Client: The target is a HicA family toxin from a type II toxin-antitoxin system of Pseudomonadota: MYNIQKKRKGKQKCLPYGYNTWQGGAVKQSEFRRWLESQGVDVTNGTNHLKLRYHDKRSVMPRHPGDEIKDTLRKAILKQLGLN

The starting design is an antibody Fv: VH: EVQLVESGGGLVQPGGSLRLSCAASGFTLSNYDMNWVRQAPGKGLEWVGLILNSADSYTTHYAESVKGRFTISRDDSKNSLYLQMNSLKTEDTAVYYCAREPTDPKDTGDPNADYAPWGQGTTVTVSS VL: DIVMTQTPLSLSVTPGQPASISCKSSQSLLAALGVNLLNWVLQKPGQSPQRLIYEASNRFSGVPDRFSGSGSGTDFTLKISRVEAEDVGVYYCMQEMGPRTFGQGTKLEIK

In silico complex, binder last:
Amino acid sequence: MYNIQKKRKGKQKCLPYGYNTWQGGAVKQSEFRRWLESQGVDVTNGTNHLKLRYHDKRSVMPRHPGDEIKDTLRKAILKQLGLN
Amino acid sequence: EVQLVESGGGLVQPGGSLRLSCAASGFTLSNYDMNWVRQAPGKGLEWVGLILNSADSYTTHYAESVKGRFTISRDDSKNSLYLQMNSLKTEDTAVYYCAREPTDPKDTGDPNADYAPWGQGTTVTVSS
Amino acid sequence: DIVMTQTPLSLSVTPGQPASISCKSSQSLLAALGVNLLNWVLQKPGQSPQRLIYEASNRFSGVPDRFSGSGSGTDFTLKISRVEAEDVGVYYCMQEMGPRTFGQGTKLEIK
């Protein structure tokens, strides 16, 4: 796991290998979902979005596996879940 | 056709225990997350907890007011949801509802998956 | 916990007239994708609750289009464009941004 927190004070979260080095700028929803689940995030289906739960925190993301998750969206989701 | 029926309510003394059941029919329970919600006499709704479906390993979440005392479980082979209530307090007196979390019909093949049915409720009275 | 505050707590409406119910949350309910994790629930007299609106503005199937939800962040509104006798009951907002919590309820009556 490669840690990018050196630029951010006090945050001790490590992102998985390759997550911040992903070429092309976006990640597939299915790949991001798999990583979130590996971190202990519960993922359930909503009508329009996937619902994300981590402890008492919540967020949403696009529901279809082939959807692309742009960096800004990925970072917003991580911040809402407290995984940043 | 889609139906949820709660049972197991009754009168119990403070400190006692009670187990509620919710029988589901008209849909396959294993595809759905399930809630318990309660309503004290003359009061509003209060969420009790949630149990996720089999794909999410039946993970549970609870309201702070019941954590450590209540346990949600399910038996998908019996199409049934349960609420084990221990160390009951008078403030736990309420009608208890089970409710299905809706999901996308495209993900389940069930055209009614976005329907969010509730049971009729079962009454728990905790009185000394 | 996120506190949900509804106003008014009671509403008496002439049939055919509009009704409006406000819901305020103690924290933002705005998630990623511009989605607000706010629901509206109706409990008719003597009945179990039923869901009306999810994600602040989307109606559940079978909910009449005279019901509409709006708002974002901390301020939300449920509107009924033309109240009918069958709309009588208690309306609750419910947030899903944290552990679910409901507003106190708004009792709608026909006068």

How does it sit?

Consultant: All structures and outcomes here are computed, not measured. Numbering is sequential along each chain, and binder residues are marked VH or VL.

VH D33, L50, L52 and T59 lie against the strands carrying target D42, T44 and R53. VH E101 and VL E96 form salt bridges with target K51, as VH D104 and D107 do with target R63, while VH D56 sits near the like-charged target E37. VL L33 and V35 cover a largely hydrophobic patch around target H49 and V60, and their loop's backbone hydrogen-bonds to target Q80. This design is our initial reference.

Client: Does VH T59Y + VL E96W favour or disfavour binding?

Consultant: It is predicted to disfavour binding. In the reference, VH T59 rests against target D42 and VL E96 pairs with target K51. The mutant cannot be placed reliably, so crowding by the aromatic rings is only a possibility.

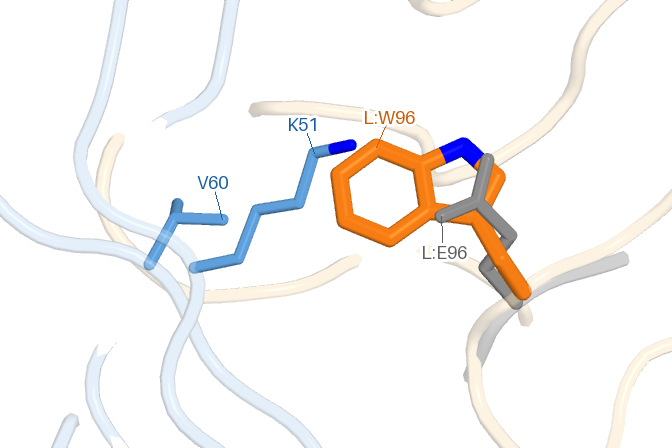
VL E96W near target K51 and V60, with the old side chain gray, the new one orange and target residues blue. The close-ups each come from a single predicted structure, whose polar contacts are dashed; the text counts only contacts that most of the models share.

Client: What happens to binding with VL A32N + VL E96W?

Consultant: Predicted binding deteriorates sharply. VL A32 normally hydrogen-bonds through its backbone to target Q80, but the mutant's contacts are uncertain. The recurring tryptophan is suspect, though neither mutant isolates it.

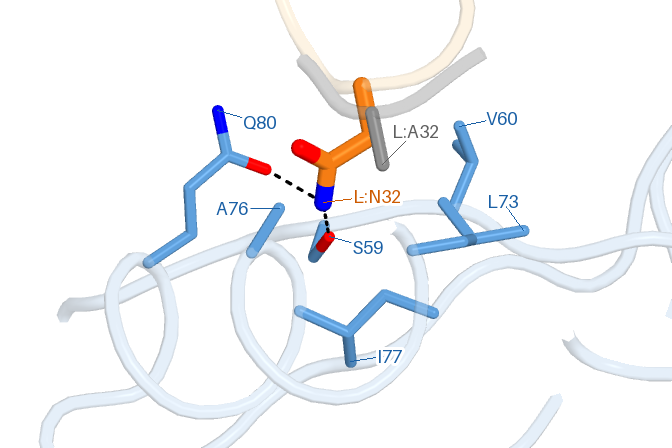
VL A32N near target L73, A76, I77 and Q80.

Client: What consequence does VH D33G + VL L33R have?

Consultant: Binding is expected to become much weaker, and no dependable pose emerges. Glycine removes the side chain lying against target T44. VL L33 nestles among target H49, V60, M61, P62 and L73, where burying arginine's charge would probably be costly.

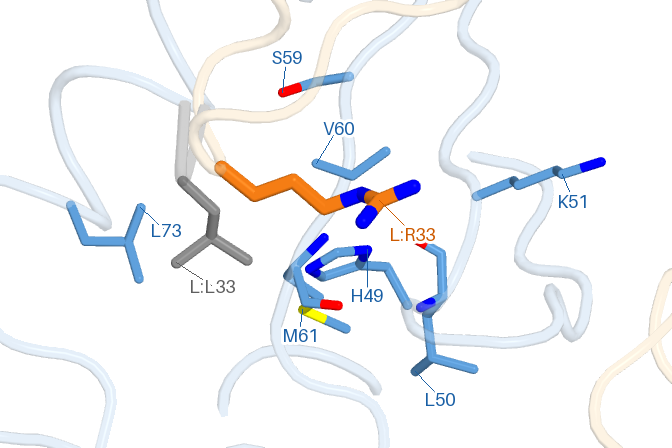
VL L33R laid onto the reference pose, near target H49, V60, M61 and L73.

Client: How does VH D56T + VL A32Y affect the thermodynamic favourability of binding?

Consultant: It goes down in the predictions. Threonine removes a negative charge near target E37, but tyrosine may be too large where the VL backbone meets target Q80. Without a trustworthy pose, that remains an inference.

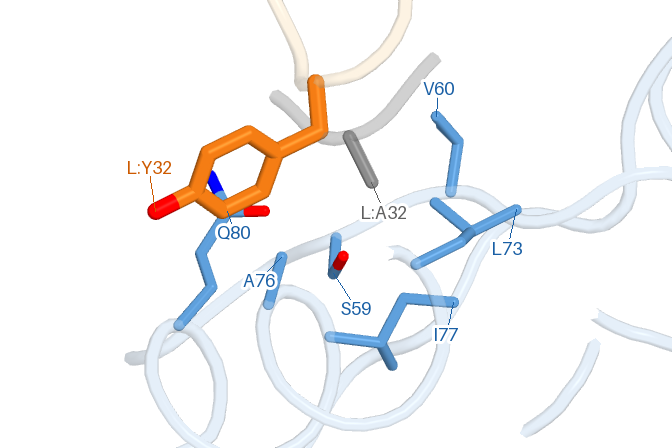
VL A32Y near target A76, I77 and Q80.

Client: Should VH D107N + VL A31Y be considered a gain-of-binding mutant?

Consultant: No, it is predicted to lose binding. Asparagine lacks the charge that pairs VH D107 with target R63, and tyrosine adds bulk where VL A31 only grazes target S59, V60 and Q80. Either could matter; the new arrangement is unresolved.

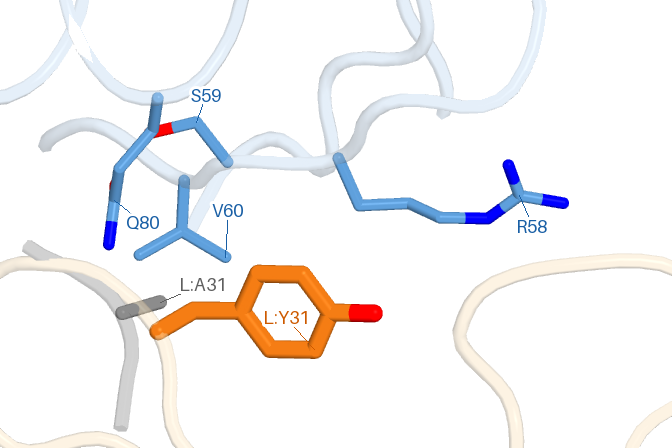
VL A31Y near target R58, S59, V60 and Q80.

Client: Comment on whether VL L33W + VL V35Y favours binding.

Consultant: It strongly disfavours modelled binding, so the starting design remains the reference. Both original side chains fit against target H49 and V60. The mutant has no reliable placement, perhaps because large rings overfill a surface suited to aliphatic residues.

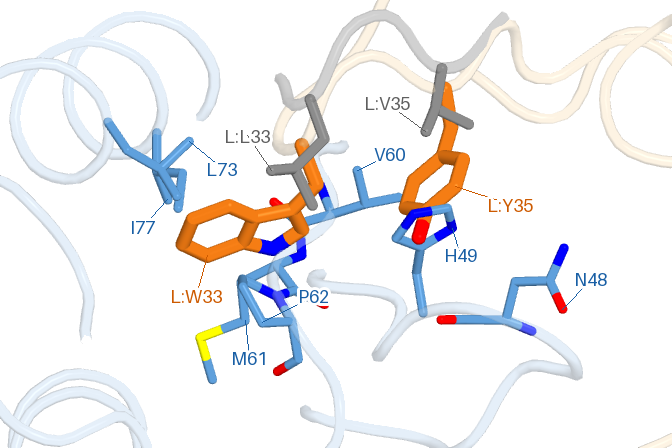
VL L33W + VL V35Y laid onto the reference pose, near target H49, V60, P62 and L73.

Client: What happens when the binder carries VH D56F + VL A31T?

Consultant: Predicted binding improves, and this mutant becomes the reference. Phenylalanine replaces the acid near target E37 and lies against target R33, V43, T44, N45 and L50. VL T31 meets target V60 more fully than alanine does. The pose shifts, breaking the salt bridges from VH E101 to target K51 and VH D104 to target R63. Added packing and reduced repulsion plausibly outweigh those losses.

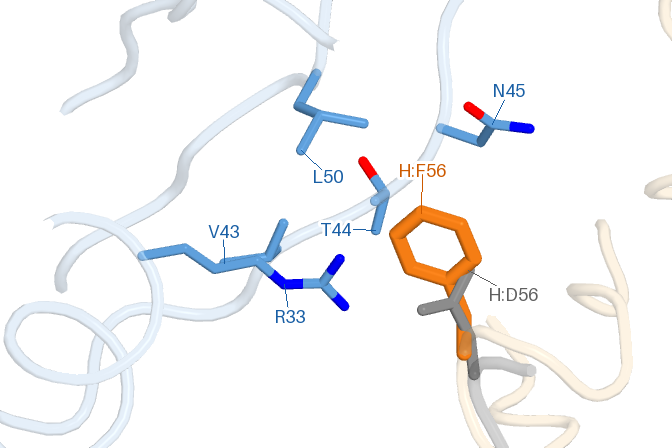
VH D56F near target R33, V43, T44, N45 and L50, with the old binder laid onto the new pose.

Client: What is the consequence of VH F56A + VH T103V?

Consultant: Computed binding becomes much stronger, making this the new reference. VH A56 merely brushes target D42, V43 and T44, but VH V103 settles against target N45, whereas threonine only skims target T47 and R63. The pose shifts again: VH D33 moves its hydrogen bond from target N45 to T44, and VH L50 regains target R53. The ring's packing appears dispensable, though neither mutation can take sole credit.

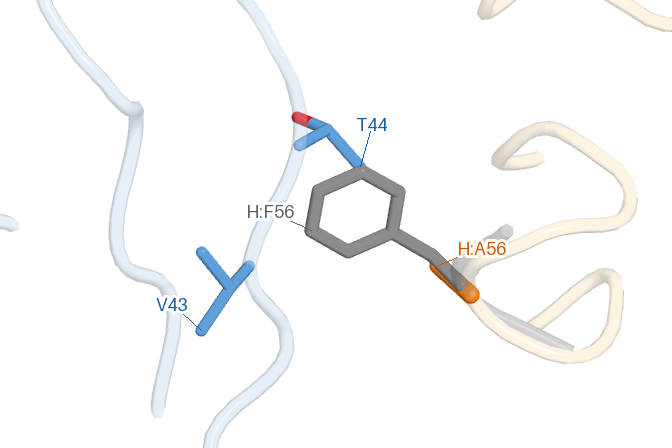
VH F56A near target V43 and T44, with the old binder laid onto the new pose.

Client: How is the favourability of binding affected by VH A56V + VL E96D?

Consultant: It is predicted to go up, and both mutations join the reference. Valine turns alanine's glancing contact into packing against target D42 and T44. The shorter VL D96 gives up the salt bridge to target K51 and scarcely reaches target R58, while VL R100 no longer sits near the like-charged target K51. That bridge therefore seems optional.

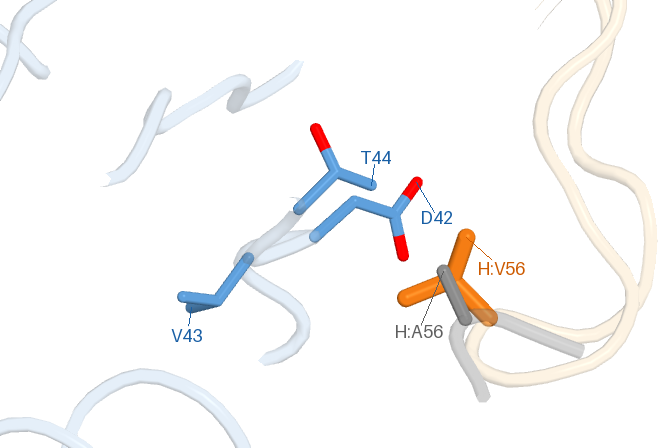
VH A56V beside target D42, V43 and T44.

Client: Does VH L50E + VH V56A count as a gain-of-binding mutant?

Consultant: No, predicted binding is about level, and the reference stays. VH E50 keeps leucine's contact with target R53 and adds salt bridges to target R53 and R58. Alanine keeps target D42 but loses T44. Lost packing and the cost of desolvating glutamate may offset the new charge pairs.

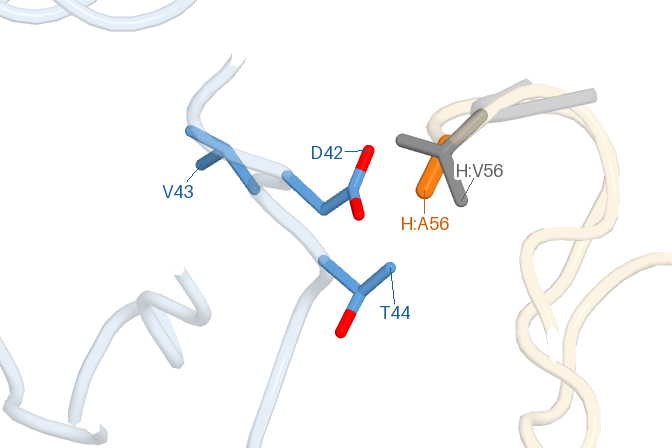
VH V56A beside target D42, V43 and T44.

Client: Is binding favoured or disfavoured by VH V56K + VH V103T?

Consultant: It is disfavoured in the predictions. Lysine pairs with target E37 and hydrogen-bonds to the backbone of target V43, but also approaches the positive target R33. VH T103 trades packing against target N45 for a hydrogen bond to its backbone, and VH T59 loses its hydrogen bond to target D42. The new polar contacts apparently fail to repay what they displace.

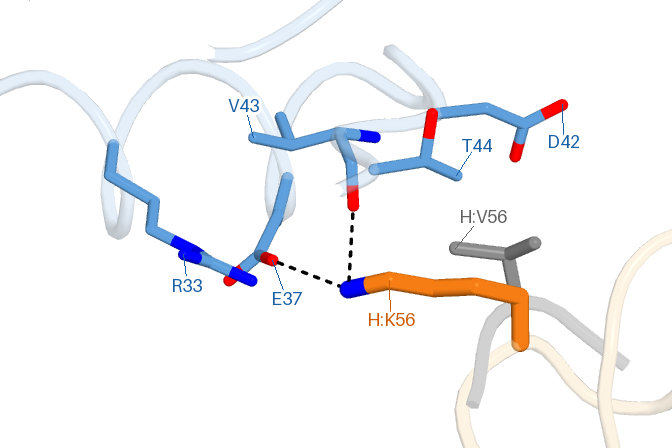
VH V56K among target R33, E37, D42, V43 and T44.

Client: What happens to binding with VL T31R + VL D96G?

Consultant: It is expected to deteriorate greatly. VL T31 fits against target S59 and V60, where arginine may be too long. VL D96 hardly contacts the target, but glycine could loosen its loop. No credible pose is available to check either idea.

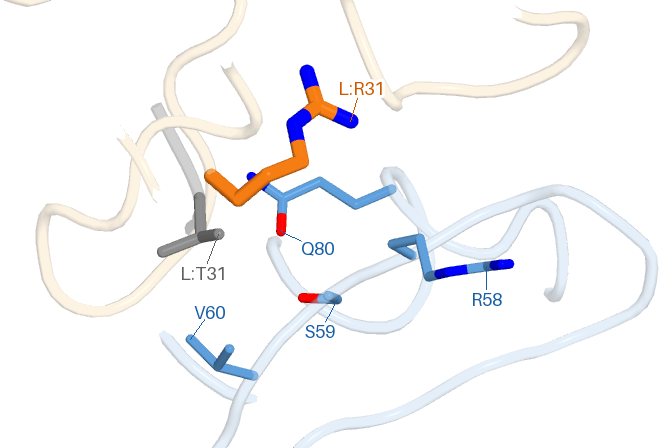
VL T31R near target R58, S59, V60 and Q80.

Client: What consequence does VH E101R + VL T31E have?

Consultant: Modelled binding becomes much weaker, with the pose left uncertain. Arginine reverses the charge paired with target K51, probably turning attraction into repulsion. Glutamate brings length and charge to threonine's place beside target S59 and V60, which may also hurt.

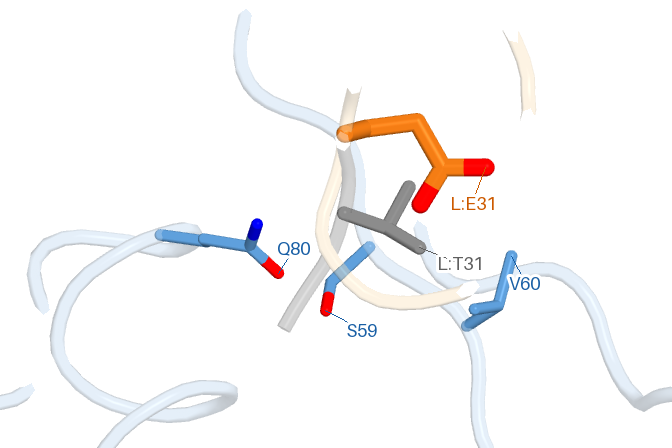
VL T31E near target S59, V60 and Q80.

Client: How does thermodynamic favourability respond to VL M97W + VL P99N?

Consultant: Computed favourability goes down steeply. Methionine lies along target R58 and proline against target D56. Tryptophan only grazes target R58 and Q80, and asparagine finds no lasting partner. VH T59 also loses packing against target D42, and VL T31 against target S59, suggesting a wider disturbance.

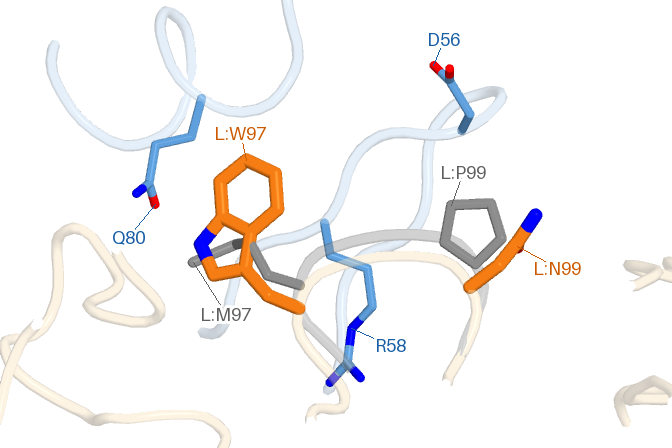
VL M97W + VL P99N near target D56, R58 and Q80.

Client: Should VH V56K + VL G98S be considered a gain-of-binding mutant?

Consultant: No, the predicted loss is large. Lysine again reaches target E37 near target R33, while VH T59 loses its hold on target D42 and VH L52 on target R53. Serine, like glycine, only brushes target D56 and R58, so the contacts do not fully explain the size of the drop.

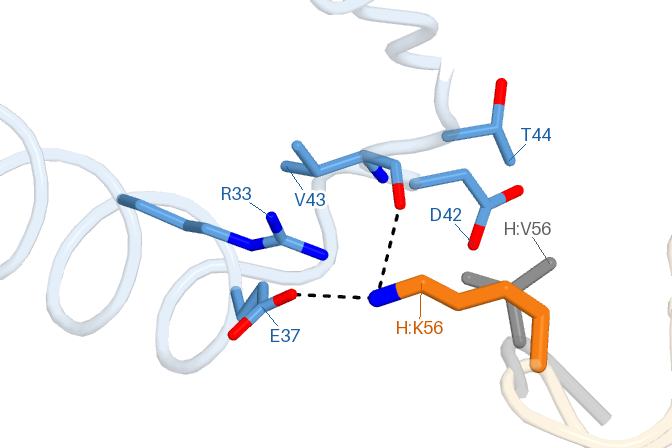
VH V56K near target R33, E37, D42, V43 and T44.

Client: Which design comes out best overall?

Consultant: The standing reference, which differs from the start by VH D56V + VH T103V + VL A31T + VL E96D. Its predicted binding is far better than the start's, and its interface is modelled with confidence.

Its sequence is: VH: EVQLVESGGGLVQPGGSLRLSCAASGFTLSNYDMNWVRQAPGKGLEWVGLILNSAVSYTTHYAESVKGRFTISRDDSKNSLYLQMNSLKTEDTAVYYCAREPVDPKDTGDPNADYAPWGQGTTVTVSS VL: DIVMTQTPLSLSVTPGQPASISCKSSQSLLTALGVNLLNWVLQKPGQSPQRLIYEASNRFSGVPDRFSGSGSGTDFTLKISRVEAEDVGVYYCMQDMGPRTFGQGTKLEIK

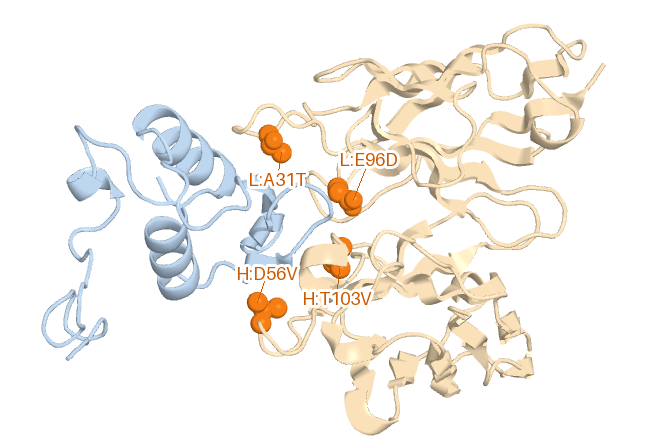
The whole final complex, with the target pale blue, the binder pale orange and side chains that differ from the start as orange spheres.

Client: What does this target want from a binder?

Consultant: The predictions favour compact side chains that pack closely: VH V56 against target D42 and T44, VH V103 against target N45, and VL T31 against target S59 and V60. They favour keeping aliphatic VL L33 and V35 over target H49 and V60, small VL A32 by the helix bearing target Q80, and VL M97 and P99 against target R58 and D56. Polar anchors complete the interface: acidic VH E101 for target K51, acidic VH D104 and D107 for target R63, and hydrogen bonds from VH D33 and T59 to target T44 and D42.

They disfavour large aromatics at the VL positions tried, charges at VL 31 or 33, lysine at VH 56 and charge reversal at VH 101. Because the mutations come in pairs, each individual preference is an inference. Extra salt bridges do not necessarily improve predicted binding, particularly when they cost existing packing.